# Predicted contacts between an antibody Fv and the acidic face of a DUF6894 domain

## The site and the starting pair

A single histidine, the only basic residue in the site, stands among seven acidic ones. The site belongs to the target, a DUF6894 domain-containing protein from Alphaproteobacteria, and it combines part of a helix, parts of strands and the loops beside them. Between the acids lie nonpolar side chains: valines, isoleucines, a phenylalanine and a methionine. A binder here meets both negative charge and greasy surface.

The binder is an antibody Fv, a heavy and a light variable domain. Structures and outcomes alike are computed here; nothing has been measured. Residues are numbered sequentially along each chain shown, not by an antibody numbering scheme.

Target sequence: MPKYFIDVAEGTHFIEDEVGTILPDRESGRQVALQSLSDMIKEDLPTGENQTFIATVRDEQGEESYCAKITLSARSSTPLA

Starting binder, heavy and light chains: VH: DVQLQESGPGLVKPSQSLSLTCTVTGYSIKSLAYLNWIRQFPGNKLEWMGYIDLADQTEYNPSLKSRISITRDTSKNQFFLQLNSVTTEDTATYYCAIKYFGREYWGQGTLVTVSA VL: DIVLTQSPTIMSVSPGEKVTLTCSASSSVNSKHFYWYQQKPGSSPKVWIYSTSNLASGVPARFSGSGSGTSYSLTISSMEAEDAASYFCLQYRDNIYTFGGGTKLELK

The two are predicted to dock like this:
Amino acid sequence: MPKYFIDVAEGTHFIEDEVGTILPDRESGRQVALQSLSDMIKEDLPTGENQTFIATVRDEQGEESYCAKITLSARSSTPLA
Amino acid sequence: DVQLQESGPGLVKPSQSLSLTCTVTGYSIKSLAYLNWIRQFPGNKLEWMGYIDLADQTEYNPSLKSRISITRDTSKNQFFLQLNSVTTEDTATYYCAIKYFGREYWGQGTLVTVSA
Amino acid sequence: DIVLTQSPTIMSVSPGEKVTLTCSASSSVNSKHFYWYQQKPGSSPKVWIYSTSNLASGVPARFSGSGSGTSYSLTISSMEAEDAASYFCLQYRDNIYTFGGGTKLELK
Repeated sequence: MPKYFIDVAEGTHFIEDEVGTILPDRESGRQVALQSLSDMIKEDLPTGENQTFIATVRDEQGEESYCAKITLSARSSTPLA
Repeated sequence: DVQLQESGPGLVKPSQSLSLTCTVTGYSIKSLAYLNWIRQFPGNKLEWMGYIDLADQTEYNPSLKSRISITRDTSKNQFFLQLNSVTTEDTATYYCAIKYFGREYWGQGTLVTVSA
Repeated sequence: DIVLTQSPTIMSVSPGEKVTLTCSASSSVNSKHFYWYQQKPGSSPKVWIYSTSNLASGVPARFSGSGSGTSYSLTISSMEAEDAASYFCLQYRDNIYTFGGGTKLELK
């Protein structure tokens, strides 16, 4: 079974997956990447600011097979005192 | 917040097996993470023992490979260490740790003493 | 079979002095997967610097990291009392994590 690396970025902070995970196919890699983005947002919920979360799936040859991006864009409707 | 806690016997006799549990709260171990065991000897030297991932793939320190097993139970959100045929040289503080996208969460550690 | 060597085992430094901790590898390691950890008595180790030079969240700006190949260092520009701790290097290559032996940094 092939090995996939799930790299993540949160704002300007990029983290390369050093270990990698053996998964049966590219669809499994895609699902893991999307679940990982969901877990990141749940754990580290943005406090009403613009925020970008990116997950990228790489194979052992360094080829990207999938990239997912979640963007929060928010603003307050209440005037500041 | 993600929290880890080690549990298990603090005293093990030589030639027996050391078994520890890491209980994880605030993060599902079904998700991508590398679930690690690390130990710290008297004298403070650290040794990485091994990890298990979401697909139950394991990697072990070659020095331990013949006697170590790391497993998990996703229904309880726990992962486990078994170290067979222990000697007094295995006396250490044992930590569980999650590596998760450049983030790390460590347990508080549990001392295991191997003594006759 | 990579060995990380940290010397000296204990280093005593006066407040305000520059500190350089070194970690030497027995063969070349990947700087993207090179770490420094800080540990205070009674606590678990904490990742302090990742990917050779990136400070972990909450780490004071007086810390910096550098290195490549077989030679890596952690620098404190001006020693403060709270910096007294044990520091460990860590590398990952060929599916194996290896810790250095550690340097205990003491305030003089």

The starting pair has no dependable predicted pose, so its contacts cannot be read. It serves as the first current lead, and each step is compared with the lead of the moment.

## Heavy CDR3 and its neighbours

Step 1 makes the replacements heavy Tyr34→Glu/heavy Phe101→Trp, in CDR1 and CDR3. What the old tyrosine and phenylalanine touch is unknown. The variant is predicted to bind more weakly, and the current lead stays. Its own pose is also unreliable, so no contact explains the result. One possible reason is charge, since Glu34 adds a negative group to a binder facing many acids.

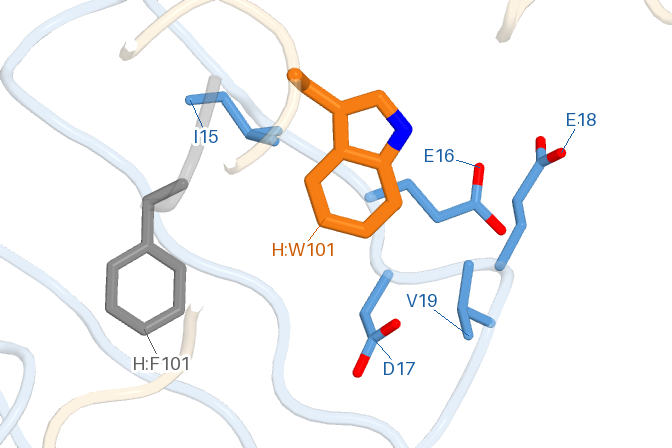
Close-up of heavy Phe101→Trp, with the old binder laid onto the new pose: old side chain gray, new one orange, and target Ile15, Glu16, Asp17, Glu18 and Val19 blue. In every panel, a dashed line is a polar contact in that particular model; the description keeps to bonds found in a majority of the models.

Step 2 turns to CDR2 and CDR3 with heavy Asp53→Tyr/heavy Arg103→Lys. The first exchanges an acid for a large aromatic; the second keeps the positive charge but changes the group that carries it. The old contacts are again unresolved. This pair, too, is predicted to bind more weakly and is set aside. Without a trustworthy pose, the cause stays open.

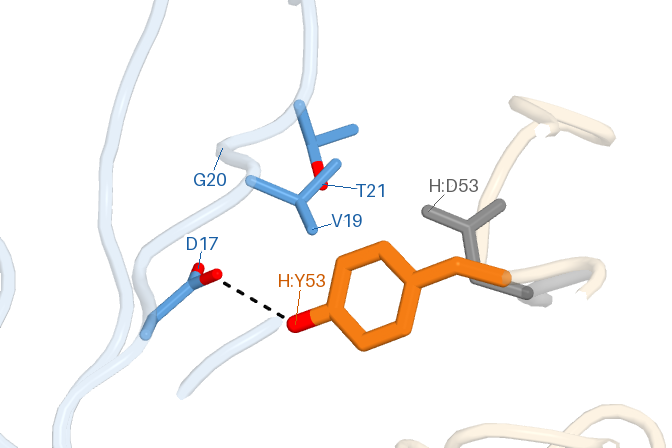
Close-up of heavy Asp53→Tyr, with the old binder laid onto the new pose, near target Asp17, Val19, Gly20 and Thr21.

Step 3 returns to heavy position 101 and adds a light CDR1 change: heavy Phe101→Arg/light Tyr35→Asp. Both aromatic rings give way to charged side chains, from positions whose contacts are still unknown. The prediction is weaker binding, and the lead is unchanged. The model places neither new residue reliably, so the loss cannot be assigned to one of them.

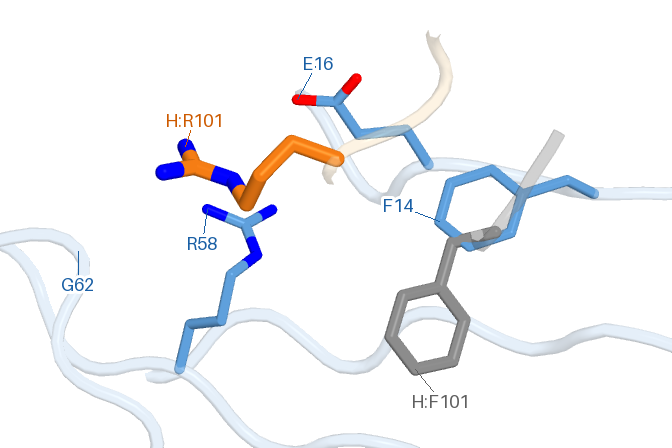
Close-up of heavy Phe101→Arg, with the old binder laid onto the new pose, near target Phe14, Glu16, Arg58 and Gly62.

## The light-chain loops and the heavy loops beside them

Step 4 combines heavy Gln57→Met in CDR2 with light His33→Trp/light Tyr92→Glu in CDR1 and CDR3. No reliable contacts are available for the three old residues. The combination is predicted to bind more weakly and is not carried forward. Glu92 may be unwelcome because it brings negative charge towards an acidic target, but the pose is too uncertain to show this.

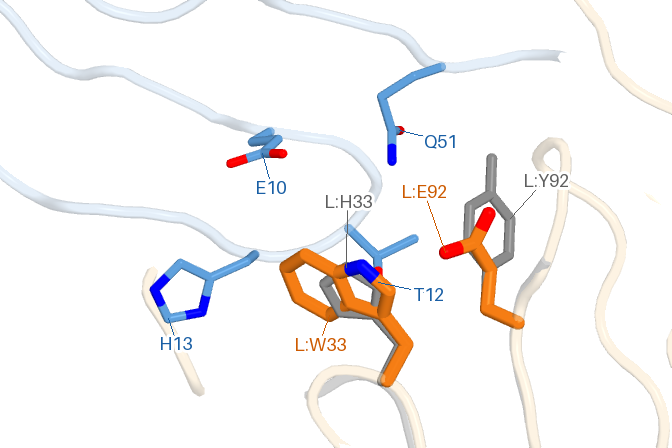
Close-up of light His33→Trp and light Tyr92→Glu, with the old binder laid onto the new pose, near target Glu10, Thr12, His13 and Gln51.

Step 5 replaces three tyrosines with charged residues: heavy Tyr100→Asp in CDR3, and light Tyr35→Arg/light Tyr97→Arg in CDR1 and CDR3. What the tyrosines touch is not resolved. Once more the variant is predicted to bind more weakly, and the lead stands. No dependable contacts appear, and with charges of both signs introduced together, the result does not single out either.

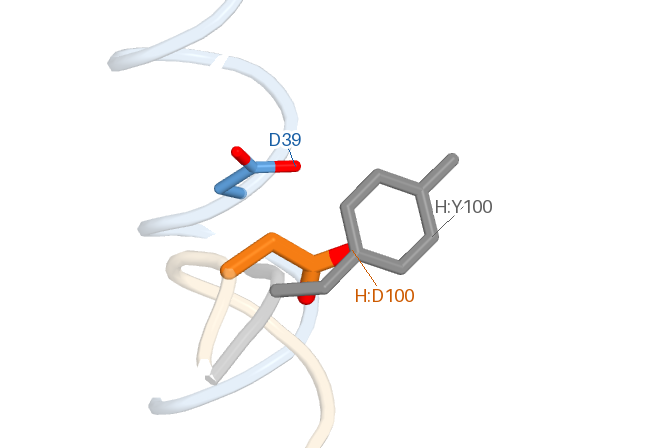
Close-up of heavy Tyr100→Asp, with the old binder laid onto the new pose, near target Asp39.

Step 6 changes one residue in each heavy CDR: heavy Tyr27→Arg/heavy Leu54→Thr/heavy Tyr105→His. The old contacts are not known. Predicted binding is weaker, so the replacements are dropped. All three shorten or recast a nonpolar or aromatic side chain, but the model gives no firm contact on which to base a reason.

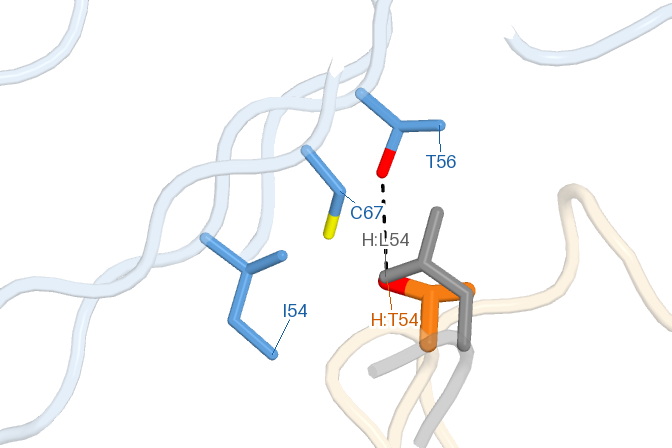
Close-up of heavy Leu54→Thr, with the old binder laid onto the new pose, near target Ile54, Thr56 and Cys67.

Step 7 stays within light CDR1, with light Lys32→Met/light His33→Arg. One replacement removes a positive charge and its neighbour gains one; the partners of the old pair are unresolved. This version is predicted to bind more weakly, and the lead is kept. Its pose is no more dependable. The outcome does suggest that simply keeping a positive charge somewhere in this loop is not enough.

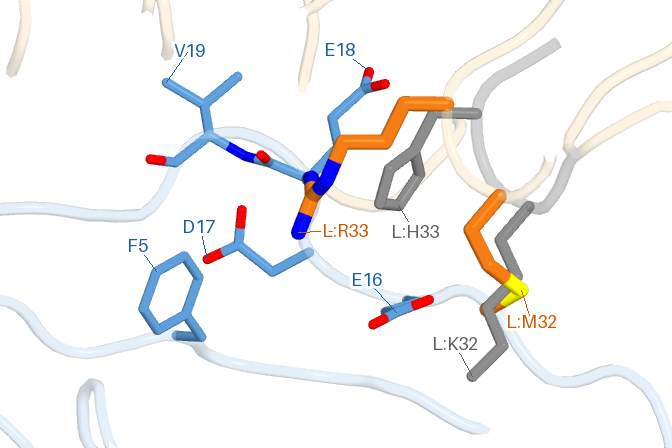
Close-up of light Lys32→Met and light His33→Arg near target Phe5, Glu16, Asp17, Glu18 and Val19.

## The length of heavy CDR3

Step 8 puts two large aromatics into CDR3: heavy Lys99→Trp/heavy Gly102→Tyr. Neither old residue has a known contact. The variant is predicted to bind more weakly and goes no further. Its contacts cannot be trusted, so whether bulk, lost charge or something else is responsible is not clear.

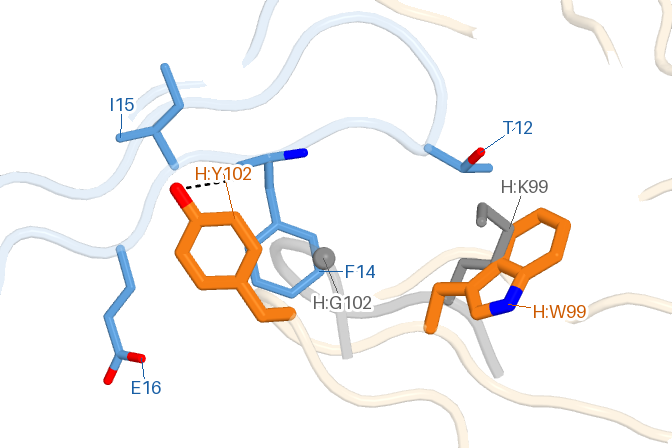
Close-up of heavy Lys99→Trp and heavy Gly102→Tyr, with the old binder laid onto the new pose, near target Thr12, Phe14, Ile15 and Glu16.

Step 9 makes heavy Ser31→Arg in CDR1, heavy Tyr100→Phe in CDR3 and light Arg93→Lys in CDR3, all at positions without readable contacts so far. This trio is predicted to bind more tightly and becomes the current lead. A confident pose now appears. Heavy Arg31 forms a salt bridge with target Asp39 and lies against Gln35; heavy Phe100 rests on Asp39 and Glu43; light Lys93 has no lasting contact. The new charge pairing at Arg31 is a likely contributor, though the three changes are not separated.

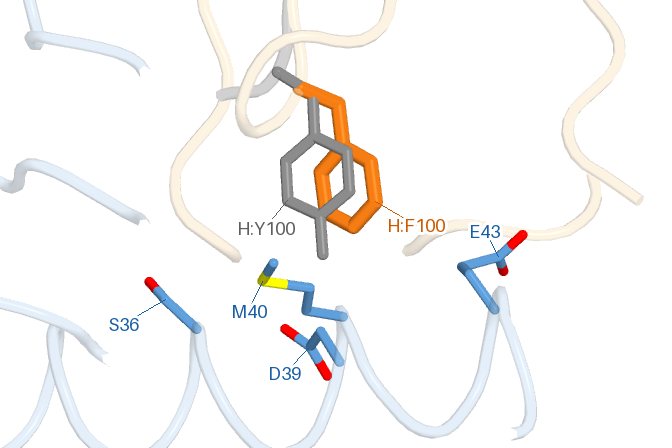
Close-up of heavy Tyr100→Phe near target Ser36, Asp39, Met40 and Glu43.

Step 10 makes heavy Gly26→Asn in CDR1 and heavy Lys99→Asn/heavy Gly102→Phe in CDR3. The old residues have only marginal contacts, with target Glu43, Glu18 and Ile15 respectively. The variant is predicted to bind about as tightly, so the lead is retained. Phe102 covers a broad patch including Val8, Phe14, Ile15 and Met40, and the backbone of Asn26 hydrogen-bonds to Lys42. Meanwhile heavy Tyr34 loses its hydrogen bonds to Asp17 and the backbone of Gly20, which may offset the added packing.

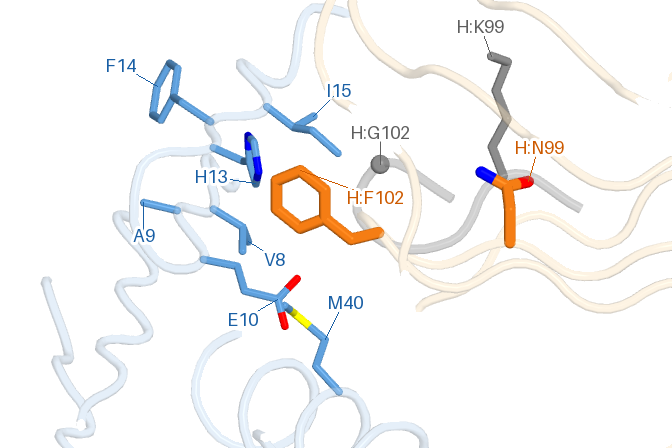
Close-up of heavy Lys99→Asn and heavy Gly102→Phe near target Val8, Ala9, Glu10, His13, Phe14, Ile15 and Met40.

Step 11 pairs heavy Asp53→Asn in CDR2 with heavy Phe100→Arg in CDR3. Asp53 only grazes target Gly20 and Thr21, while Phe100 lies against Asp39 and Glu43. The pair is predicted to bind more tightly and is carried forward. Asn53 keeps the same slight contacts; Arg100 now forms a salt bridge with Glu43. Opposite charge is the plausible reason, although removing the acid at 53 could also help.

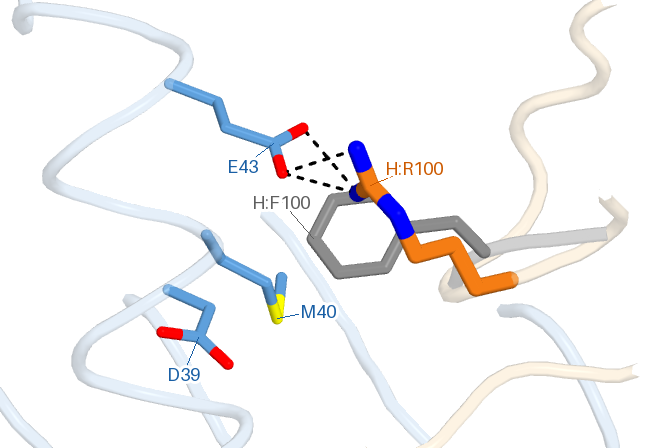
Close-up of heavy Phe100→Arg near target Asp39, Met40 and Glu43.

## Heavy CDR1 and the two ends of the interface

Step 12 makes heavy Leu32→Phe in CDR1 and heavy Asp56→Gly in CDR2. Leu32 sits against target Ile6 and Val32; Asp56 has no stable partner. The result is predicted to bind more tightly, and it takes over as lead. Phe32 covers the same two residues and Gly56 still touches nothing, so the direct contacts do not explain the gain. Elsewhere, heavy Arg103 gains a salt bridge with Glu43, and light Tyr97 settles against Val19.

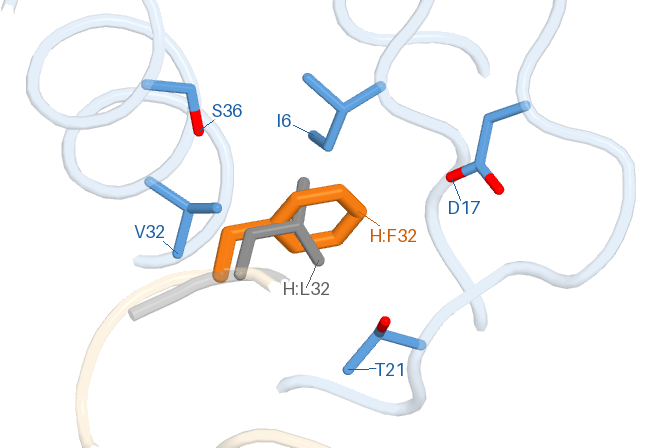
Close-up of heavy Leu32→Phe near target Ile6, Asp17, Thr21, Val32 and Ser36.

Step 13 tries heavy Arg103→Asn with light Tyr92→Val, both in CDR3 loops. Arg103 forms salt bridges with target Glu10, Glu43 and Asp44 and hydrogen-bonds to the backbone of Met40; Tyr92 packs against Glu18 and Val19. The variant is predicted to bind far more weakly and is rejected. Asn103 retains only a faint contact with Glu43, and Val92 keeps Glu18 but not Val19. Asparagine is uncharged and cannot replace those salt bridges, which probably accounts for part of the loss.

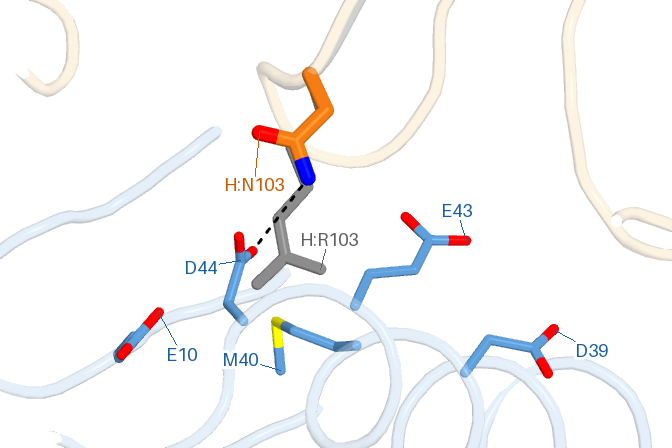
Close-up of heavy Arg103→Asn near target Glu10, Asp39, Met40, Glu43 and Asp44.

Step 14 combines heavy Asn53→Val in CDR2, heavy Phe101→Tyr in CDR3 and light Tyr35→Phe in CDR1. Asn53 lightly meets target Thr21, Phe101 packs against Val8, Ser36 and Met40, and Tyr35 hydrogen-bonds to Glu18. Predicted binding falls far below that of the lead, which remains. The confident pose is lost as well, so no new contacts can be read. A phenylalanine at light 35 lacks the hydroxyl needed to keep that hydrogen bond, one possible reason among three changes.

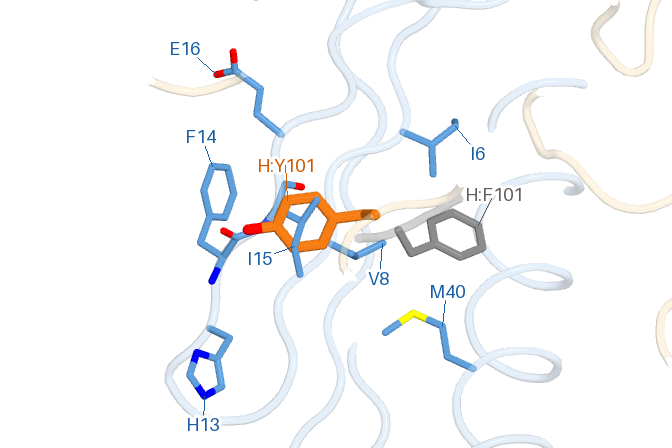
Close-up of heavy Phe101→Tyr, with the variant laid onto the earlier design's pose, near target Ile6, Val8, His13, Phe14, Ile15, Glu16 and Met40.

## The light framework tyrosine and the heavy CDR1–CDR2 edge

Step 15 makes heavy Lys99→Gly in CDR3 and light Tyr50→Val in the framework. Lys99 scarcely meets target Glu18, whereas Tyr50 hydrogen-bonds to His13 and packs against Ile15. The variant is predicted to bind far more weakly, and the lead holds. Val50 has only a trace of contact with Ile15, and Gly99 has none. Valine is smaller and cannot form the hydrogen bond to His13, a likely part of the cause. Contacts by heavy Tyr34 and light Tyr35 are also lost.

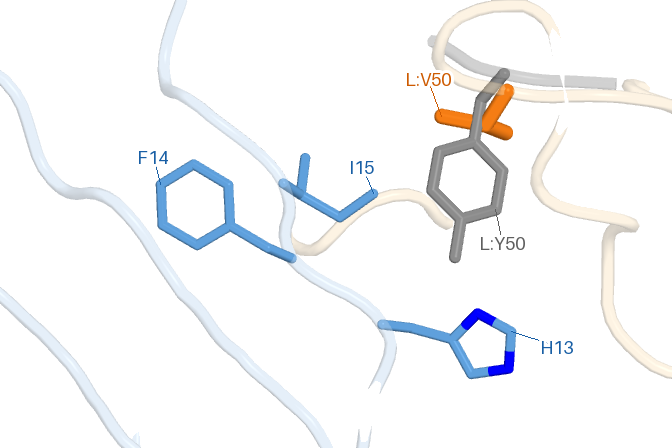
Close-up of light Tyr50→Val near target His13, Phe14 and Ile15.

Step 16 makes heavy Tyr27→Met in CDR1, heavy Tyr51→Met in CDR2 and light Asn95→Gly in CDR3. Tyr27 packs on target Asp39, Tyr51 on Val19, and Asn95 has a minor contact with Lys3. Together they are predicted to bind more tightly and form the new lead. Met51 still packs on Val19, Met27 just reaches Glu43, and Gly95 makes no stable contact. Heavy Arg100 gains a salt bridge with Asp39 while Arg103 loses one with Asp44. This mixed exchange does not clearly explain the gain.

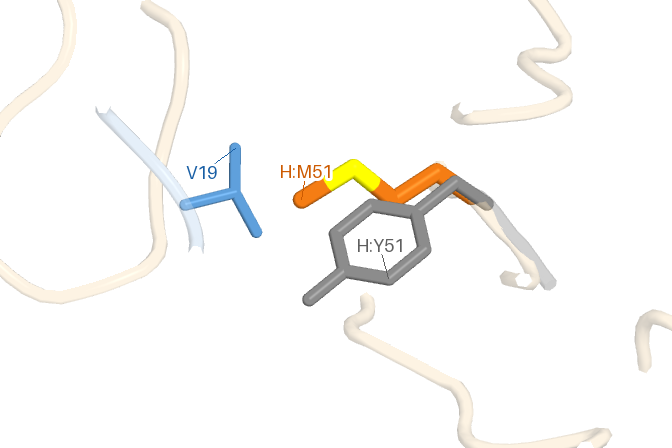
Close-up of heavy Tyr51→Met near target Val19.

Step 17 tests heavy Arg31→Ile/heavy Tyr34→Asp in CDR1 with light His33→Lys in CDR1. Arg31 holds target Asp39 by a salt bridge; Tyr34 hydrogen-bonds to Asp17, Thr21 and the backbone of Gly20; His33 hydrogen-bonds to Glu16 and packs on Glu18. This variant is predicted to bind far more weakly, and the lead is kept. Ile31 and Asp34 have only weak contacts, with Asp39 and Val19, while Lys33 keeps Glu18 but not the bond to Glu16. The heavy replacements remove a positive charge and add a negative one beside acids, a plausible reason for much of the loss.

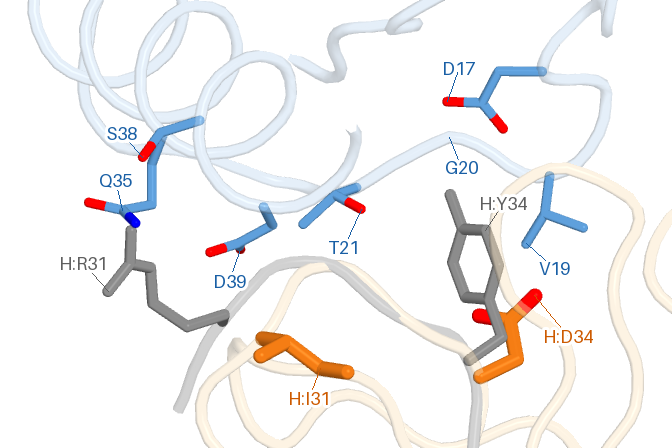
Close-up of heavy Arg31→Ile and heavy Tyr34→Asp near target Asp17, Val19, Gly20, Thr21, Gln35, Ser38 and Asp39.

## The complete interface

The best design overall is the one from step 16. It is predicted to bind far more tightly than the starting pair, with a confident modelled interface.

Final binder, heavy and light chains: VH: DVQLQESGPGLVKPSQSLSLTCTVTGMSIKRFAYLNWIRQFPGNKLEWMGMINLAGQTEYNPSLKSRISITRDTSKNQFFLQLNSVTTEDTATYYCAIKRFGREYWGQGTLVTVSA VL: DIVLTQSPTIMSVSPGEKVTLTCSASSSVNSKHFYWYQQKPGSSPKVWIYSTSNLASGVPARFSGSGSGTSYSLTISSMEAEDAASYFCLQYKDGIYTFGGGTKLELK

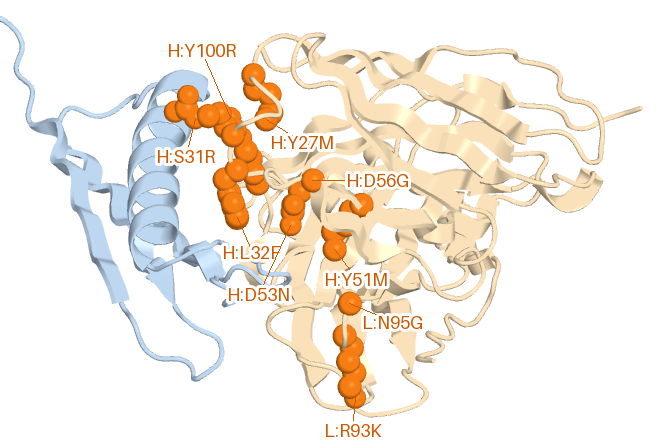
The whole final complex, with the target pale blue, the binder pale orange, and the side chains that differ from the start shown as orange spheres.

## What this target wants from a binder

The predictions favor positive charge on the heavy chain facing the target's acids. Arg31 pairs with Asp39, Arg100 with Asp39 and Glu43, and Arg103 with Glu10 and Glu43. Losing the charge at 31 or 103 accompanies large predicted losses, and lysine at 103 also appears in a weaker variant, so arginine is the safer choice there.

Between these charges, heavy 101 favors phenylalanine, packed near Val8 and Met40; tryptophan, arginine and tyrosine all appear in weaker variants. Heavy 34 favors tyrosine, which combines packing with hydrogen bonds around Asp17 to Thr21. Both acids tried there accompany losses.

The light chain favors polar aromatics. Tyr35 and Tyr97 hydrogen-bond to Glu18, Tyr92 packs on Glu18 and Val19, and Tyr50 reaches His13. Every replacement tried at these four positions sits in a weaker variant. So does each one at His33, including both positively charged ones, which warns against adding charge without regard to position. Lys32, by contrast, pairs with Glu16.

The features to avoid are acids facing the acidic surface, small or nonpolar substitutes for the hydrogen-bonding tyrosines, and the assumption that more packing always helps: Phe102 adds much contact without a predicted gain. Since every step changes several residues at once, these lessons describe consistent patterns, not the isolated effect of any one side chain.